# Shaping an antibody Fv against a C-terminal sorting domain

The surface covered by this antibody Fv is a patch of β-strands and adjoining loops, where small hydrophobic and polar side chains lie among charged ones. It belongs to the secretion system C-terminal sorting domain-containing protein of Dyadobacter sp. 50-39, and the sequence used may be a single domain of that protein.

Target sequence: MAVVGIEEQETAAPATDLFVSPNPNSGQFEVSFYLNKGEAAVLSVLDMRGNAHFRQTLSGEGIHRQKISLSNIPSGTYLVQIKRESGSTSTRTIILK

Starting Fv: VH: EVQLVESGGGLIQPGGSLRLSCVVSGFTISSYAISWIRQAPGKGLEWVSVIKKDGNTAYADSVKGRFTISRDSSQNTLYLQMNSLRAEDTAVYYCARFAKYSAAWGQGTLVTVSS VL: DIQMTQSPSPLSASVGDRVTITCQASQDISDDLNWYQQKPGKAPKLLIHDADILAAGVPSRFSGSGSGTDFTFTISSLQPEDIATYYCQQSKGYPYTFGGGTKVEIK

Structure prediction before any mutation:
């Protein structure tokens, strides 16, 4: 519950390299993250009920910059999630206006 | 890079036989289930056969007893032996690898069964 | 065998239109449903896997939804390069069966 128990940088996936810009946004944004050699992942944009509004498989070593455009999506809090094939997950909260 | 390349198609008379080959690269053929899928001219996609990772095979009812799928791991090659060919076997034949997050297809090879 | 019923076929639309294609399975296939694009003379290309996950490199104007027996594929704004035939395919079990296809044409 408390943020203190979640020192994200201490217990989360290696480096908080998941970045979303702009945030807040109106449904158009870019997600940046890194994939290691031989790594595949699924990028998801989820609402707080867990419903996916975007999901895509990504592969290839290096920095990925994914432009996301969501139309007719309700304002609110959303999660951007990278779920790697290894099982590790990175998450960033974003605000859609 | 994953590639699949089919060959061995051609024109054959009803009752004849052909063997199709699919040479793969970028992966080891025995590490994945690999399928043959066909498409008659102007028609949809029809699954034909699979050889699974463990070597077990399955066939569409329309080809059972006439077609045999096999692989040669040393040559990274998939085969489809087609016997007792019929006019309705006329199609482009694709080999395809279906993986957890991807599907890779070859370009296809045309088999025409006609007198 | 799991039968896949796809509609409409064919479909005519204008550039910029929202295009929707549906696919119905004869039994519950969970989210084990893929969508392919095929252009004349070319092999099918995977667009969507597991009902709603875009394949690598696929533009976000393509999307999928559904689970169980009823599935939907959508192109949010049709582009000229999207002229193709689209197929659904279940991957729940062998034989992996396909829908009959939907040919998308520009008016």
């Amino acid at each position: 519950m408390a943020v203190v128990g979640i020192e994200e940088q201490e217990t989360a996936a290696p480096a908080t390299d998941l970045f979303v810009s702009p945030n807040p946004n109106s449904g158009q944004f870019e997600v940046s993250f890194y994939l290691n050699k031989g790594e595949a992942a699924v990028l998801s944009v989820l609402d707080m009920r867990g419903n996916a509004h975007f999901r895509q498989t990504l592969s290839g070593e290096g920095i990925h910059r994914q432009k996301i455009s969501l139309s007719n999506i309700p304002s609110g809090t959303y999660l951007v999630q990278i779920k790697r094939e290894s099982g590790s997950t990175s998450t960033r909260t974003i605000i859609l206006k | 890079e994953v590639q699949l390349v089919e060959s061995g198609g051609g024109l054959i008379q009803p009752g004849g036989s052909l063997r199709l080959s699919c040479v793969v690269s970028g992966f080891t053929i025995s590490s994945y289930a690999i399928s043959w899928i066909r498409q008659a001219p102007g028609k949809g996609l029809e699954w034909v056969s699979v050889i699974k990772k463990d070597g077990n095979t399955a066939y569409a009812d329309s080809v059972k007893g006439r077609f045999t799928i096999s692989r040669d791991s040393s040559q990274n090659t998939l085969y489809l032996q087609m016997n007792s060919l019929r006019a309705e076997d006329t199609a482009v034949y694709y080999c395809a690898r279906f993986a957890k997050y991807s599907a890779a297809w070859g370009q296809g090879t045309l088999v025409t069964v006609s007198s | 065998d799991i039968q896949m019923t796809q509609s409409p076929s064919p479909l005519s639309a204008s550039v910029g239109d929202r295009v929707t294609i549906t696919c119905q399975a004869s039994q519950d296939i969970s989210d084990d449903l893929n969508w392919y694009q095929q252009k004349p003379g070319k092999a099918p290309k995977l667009l969507i896997h597991d009902a709603d996950i875009l394949a690598a490199g696929v533009p976000s104007r393509f999307s999928g939804s559904g689970s169980g027996t009823d599935f939907t594929f959508t192109i949010s704004s049709l582009q000229p390069e999207d002229i193709a035939t689209y197929y659904c395919q279940q991957s729940k079990g062998y034989p992996y069966t396909f829908g009959g296809g939907t040919k998308v044409e520009i008016k």

All structures and outcomes described here are predicted by computation, and none comes from an experiment. Residues are numbered sequentially along each chain, without an antibody numbering scheme.

In the starting model, VH Y101 of CDR-H3 rests against target A40, V42, T57 and E85. CDR-L2 runs beside target R55 to T57: VL D52 forms a salt bridge with R55, VL I53 covers this stretch and target V42, and VL L54, A55 and A56 make backbone hydrogen bonds. From the framework, VL H49 bonds to target T57 and VL V58 to target Q56. Each step is compared with the parent, the best design so far.

## Step 1: VH K100I and VL A56L

Together, VH K100I and VL A56L are strongly disfavored by the calculation. In the parent, VH K100 only grazes target E85, while VL A56 shares a main-chain hydrogen bond with target T57. The variant cannot be placed reliably on the target, so its contacts offer no explanation, and neither substitution can be blamed alone. The parent is kept.

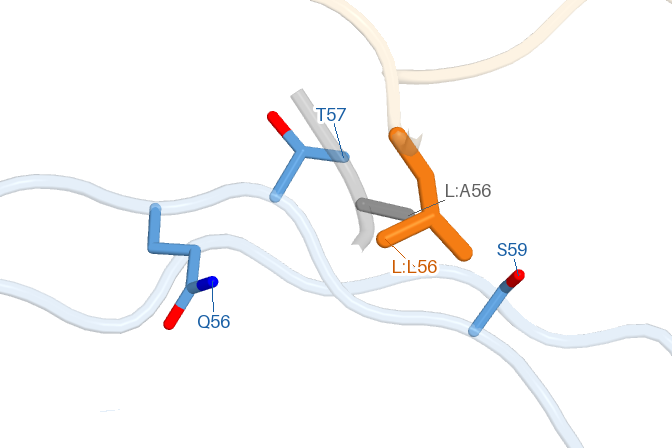
VL A56L beside target Q56, T57 and S59, with the old side chain in gray, the new one in orange and target residues in blue. In every panel, a dashed line is a polar contact in that particular model; the text follows the consensus of the predictions, so the two can differ.

## Step 2: VL A55V

VL A55V leaves computed binding about the same. The alanine's backbone bonds to target Q56, whereas valine merely brushes target T57. The Fv shifts, bringing VH V2, Y32 and R97 to target G38 at the cost of some packing by VH Y101 and VL I53. Gains and losses may cancel, and the substitution is not retained.

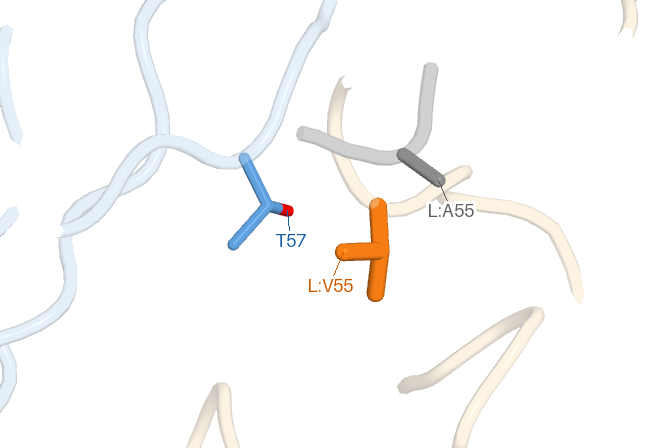
VL A55V next to target T57.

## Step 3: VL A56Q

With VL A56Q, computed binding goes up. In place of alanine's main-chain bond to target T57, glutamine lies against target L58 and S59 and hydrogen bonds to the serine's backbone and side chain. The pose also moves: VH Y32 and R97 bond to the backbone of target G38, VH Y101 trades target T57 for A41, and VL I53 leaves target Q56 and T57. The benefit could come from the longer side chain's reach, the new seating, or both. This variant becomes the parent.

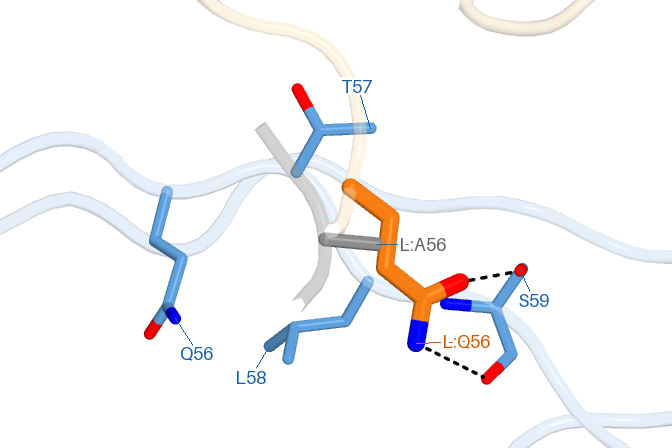
VL A56Q along target Q56, T57, L58 and S59.

## Step 4: VL I53P

VL I53P is predicted to be severely damaging. Isoleucine leans on target R55, but with proline no dependable complex emerges. Proline restricts the backbone and lacks an amide hydrogen, so it may distort CDR-L2 where the loop follows the target strand. Isoleucine stays.

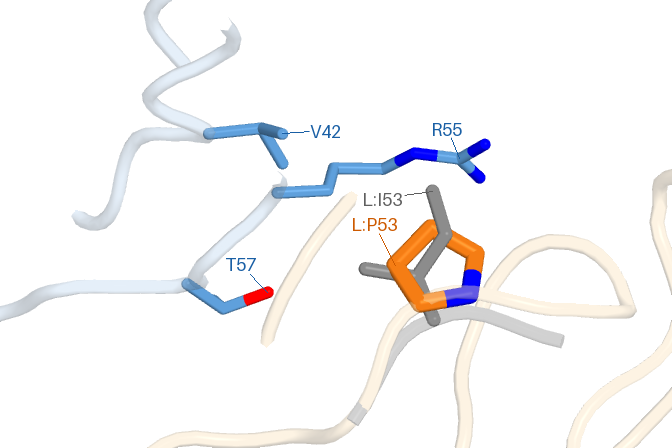
VL I53P near target V42, R55 and T57.

## Step 5: VL D52Q

The calculation is largely indifferent to VL D52Q. The aspartate's salt bridge with target R55 gives way to a glancing contact from neutral glutamine, which suggests that the charge pair adds little net stability. The parent is unchanged.

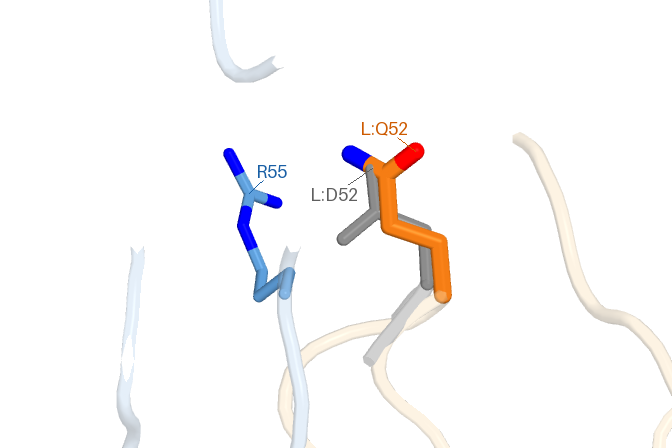
VL D52Q opposite target R55.

## Step 6: VH Y32R, VL D52L and VL L54V

Computed binding drops sharply when VH Y32R, VL D52L and VL L54V are combined. All three original residues make polar contacts: VH Y32 with the backbone of target G38, VL D52 with target R55, and the VL L54 backbone with target T57. The variant's placement is too uncertain to show which change matters, and the set is discarded.

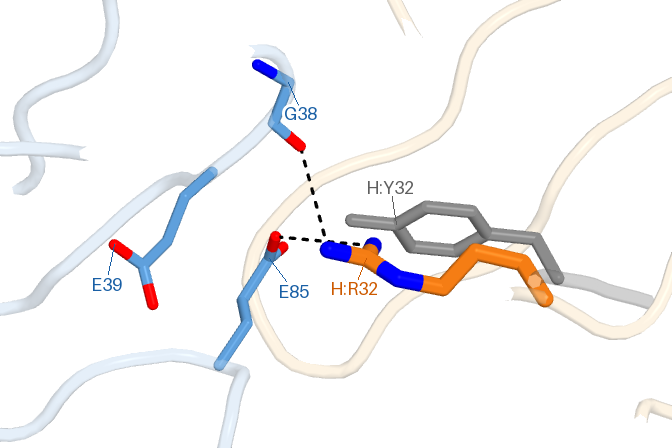
VH Y32R near target G38, E39 and E85.

## Step 7: VL Q56H

VL Q56H is predicted to be tolerated, with no clear gain. Histidine still lies against target L58 but gives up glutamine's contacts with target S59. The hydrogen bonds to that serine are therefore probably not the main source of the gain in step 3. The parent keeps glutamine.

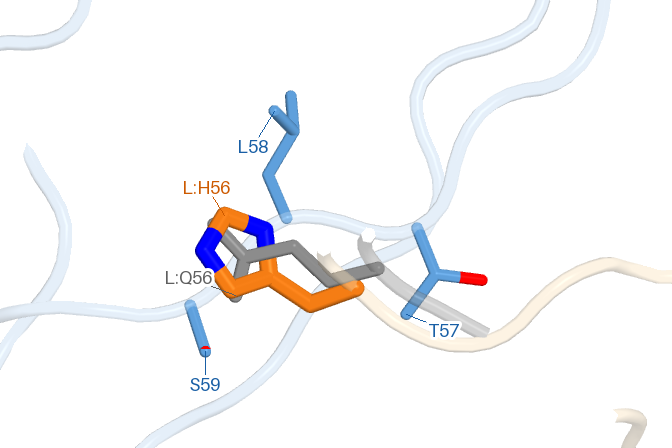
VL Q56H beside target T57, L58 and S59.

## Step 8: VH A99P

VH A99P is expected to hurt badly. The alanine, in CDR-H3, touches target E85, and the proline variant yields no trustworthy pose. The rigid ring plausibly bends the loop that presents VH Y101. The substitution is dropped.

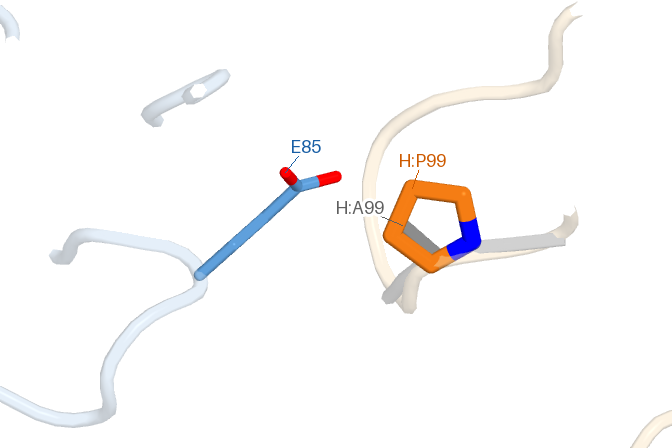
VH A99P near target E85, with the variant superposed on the parent's pose.

## Step 9: VH R97K

Computed binding changes little with VH R97K. Arginine bonds to the backbone of target G38, while the shorter lysine finds no lasting partner. As the Fv shifts, VH Y32 also releases target G38, and VH Y101 exchanges target A41 and K83 for T57. Meanwhile VL I53 regains target Q56, and VL L54 pairs with the backbone of target R55, which may compensate. Arginine is retained.

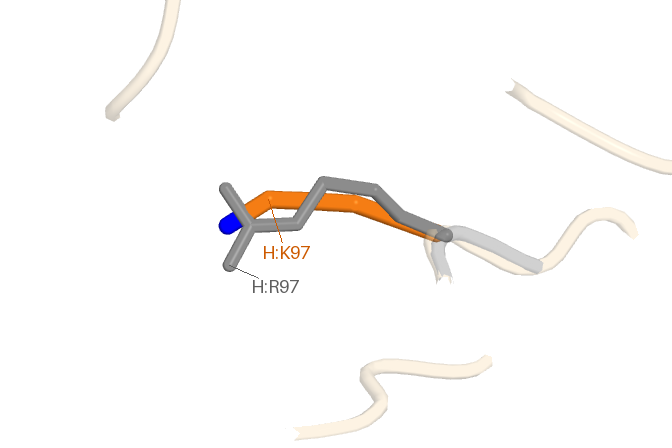
VH R97K, with the parent superposed on the new pose and no target residue near enough to draw.

## Step 10: VH F98L and VL I53L

The pair VH F98L and VL I53L is favored by the calculation. Neither residue at VH 98 makes a persistent target contact. At VL 53, leucine keeps the contact with target R55 and also reaches target V42, perhaps because it branches farther from the backbone. Better hydrophobic packing is a reasonable explanation, although an indirect effect of VH L98 cannot be excluded. The gain comes even though VL Q56 loses its packing against target L58 and its bonds to target S59. Both substitutions are carried forward.

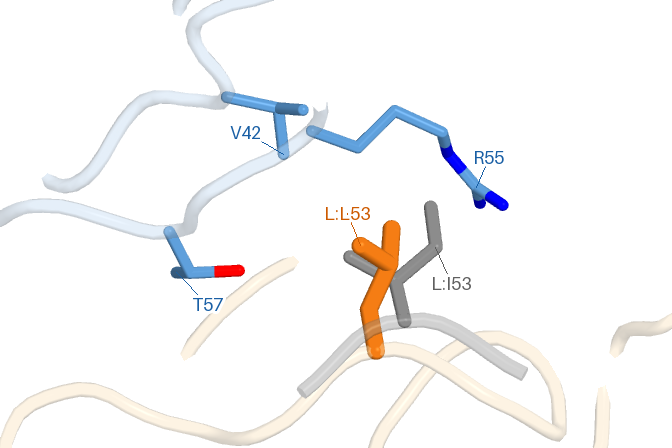
VL I53L among target V42, R55 and T57.

## Step 11: VH S102R

VH S102R sends computed binding far down. Serine holds target E85 through both backbone and side-chain hydrogen bonds. Arginine forms a salt bridge with that glutamate, but the Fv moves: VH Y32 and R97 lose target G38, and VH Y101 loses target A40. New packing along target R55 to T57 apparently cannot make up the difference. A complementary charge may be of little use when its bulk displaces neighboring contacts. Serine stays.

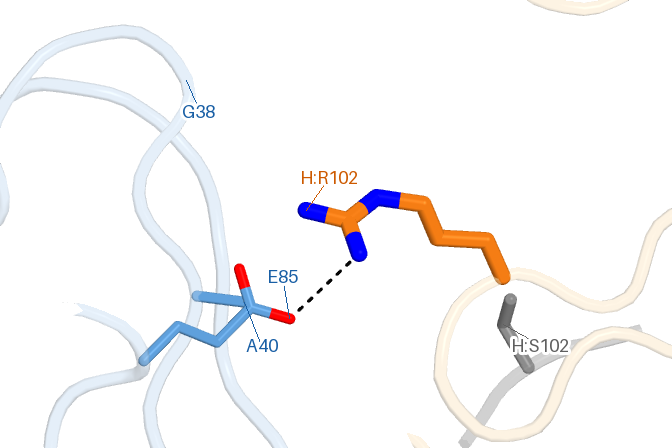
VH S102R with target G38, A40 and E85, the parent superposed on the new pose.

## Step 12: VH Y32F, VH Y101F and VL Q56A

In combination, VH Y32F, VH Y101F and VL Q56A are predicted to be advantageous. Lacking a hydroxyl, VH F32 loses the bond to target G38 and only skims target E85. VH F101 preserves the tyrosine's packing against target A40, A41, V42, K83, R84 and E85, along with its backbone bond to E85. VL A56 settles against target L58, which glutamine was only brushing. The contacts do not single out a cause, but they suggest that both hydroxyls and the glutamine are dispensable here. All three substitutions enter the parent.

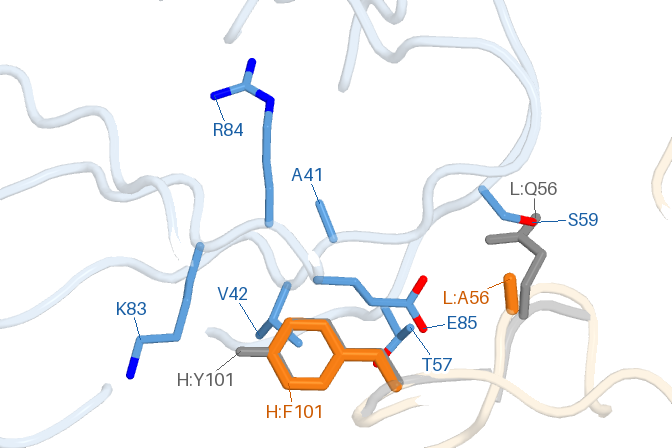
VH Y101F and VL Q56A with target A41, V42, T57, S59, K83, R84 and E85.

## Step 13: VH F32Y, VH I34M and VH F101Y

Taken together, VH F32Y, I34M and F101Y are expected neither to help nor to hurt. VH Y32 recovers its bond to target G38, VH 34 has no stable target contact before or after, and VH Y101 matches the contacts of phenylalanine. Either aromatic residue thus seems acceptable at VH 32 and 101. This hints that VL A56 contributed in step 12, though the methionine clouds the comparison. The parent stands.

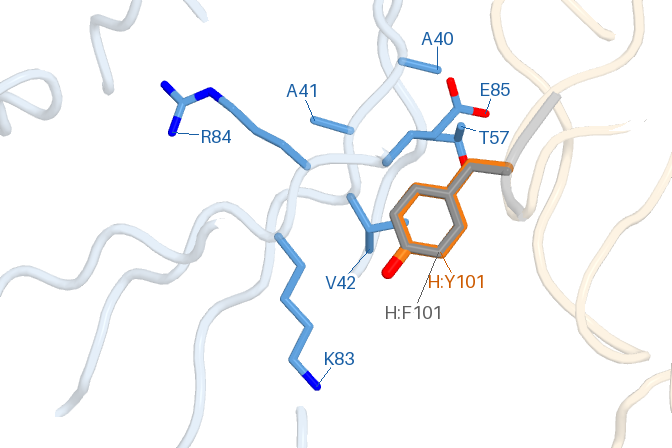
VH F101Y among target A40, A41, V42, T57, K83, R84 and E85.

## Step 14: VH F101A

The calculation heavily disfavors VH F101A. Phenylalanine spans two target segments, A40 to V42 and K83 to E85, and without it the Fv has no well-defined position. A methyl group presumably cannot cover the surface that either aromatic ring buries. Phenylalanine is kept.

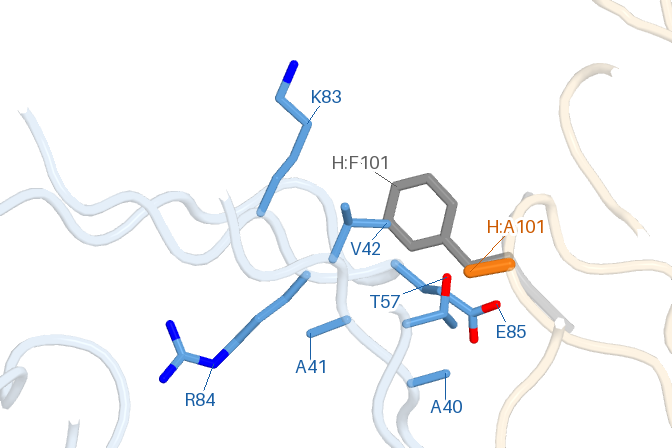
VH F101A facing target A40, A41, V42, T57, K83, R84 and E85.

## Step 15: VH S102N

VH S102N is predicted to be highly damaging. Asparagine keeps the backbone hydrogen bond to target E85 but loses the one made by serine's side chain. Considered alongside the arginine variant, this suggests that the site suits a small hydroxyl placed directly against the carboxylate. The substitution is not adopted.

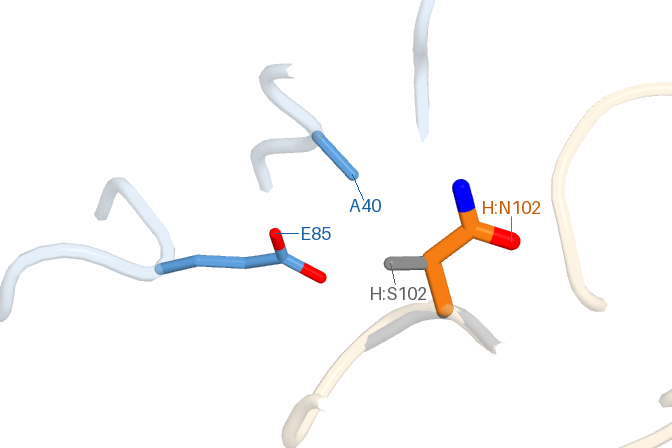
VH S102N near target A40 and E85, with the parent superposed on the new pose.

## The resulting design and what the target asks of a binder

The best design is the one from step 12, with computed binding far above that of the start and a confidently predicted interface. It carries VH Y32F, F98L and Y101F together with VL I53L, while VL 56 has returned to alanine.

Final Fv: VH: EVQLVESGGGLIQPGGSLRLSCVVSGFTISSFAISWIRQAPGKGLEWVSVIKKDGNTAYADSVKGRFTISRDSSQNTLYLQMNSLRAEDTAVYYCARLAKFSAAWGQGTLVTVSS VL: DIQMTQSPSPLSASVGDRVTITCQASQDISDDLNWYQQKPGKAPKLLIHDADLLAAGVPSRFSGSGSGTDFTFTISSLQPEDIATYYCQQSKGYPYTFGGGTKVEIK

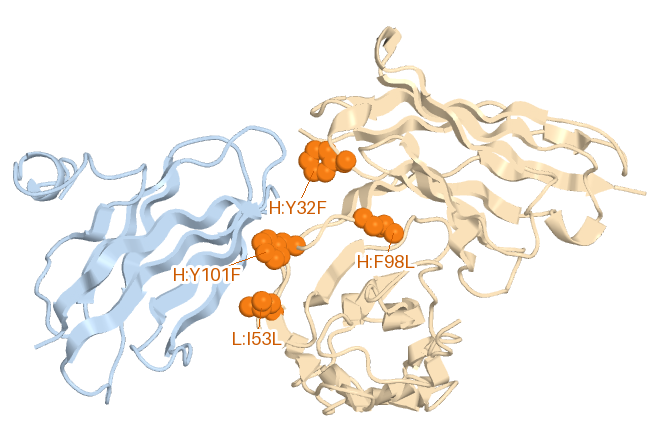
The whole final complex, with the target in pale blue, the Fv in pale orange and side chains that differ from the start as orange spheres.

The predictions favor an interface carried by two loops. In CDR-H3, they call for an aromatic ring at VH 101, either phenylalanine or tyrosine, lying across target A40 to V42 and K83 to E85. Next to it, they prefer serine at VH 102, bonding to target E85 through both backbone and side chain.

In CDR-L2, the favored arrangement has an aliphatic residue at VL 53, leucine in the best design, against target V42 and R55. The VL L54 backbone and nearby VL H49 bond to target T57, and VL 56 meets target L58, for which alanine suffices in the final setting. The salt bridge from VL D52 to target R55 and the bond from VH R97 to target G38 appear less important, since glutamine and lysine, respectively, are tolerated.

The calculations argue against proline at VH 99 or VL 53, removal of the ring at VH 101, and larger side chains at VH 102, even one that offers a salt bridge.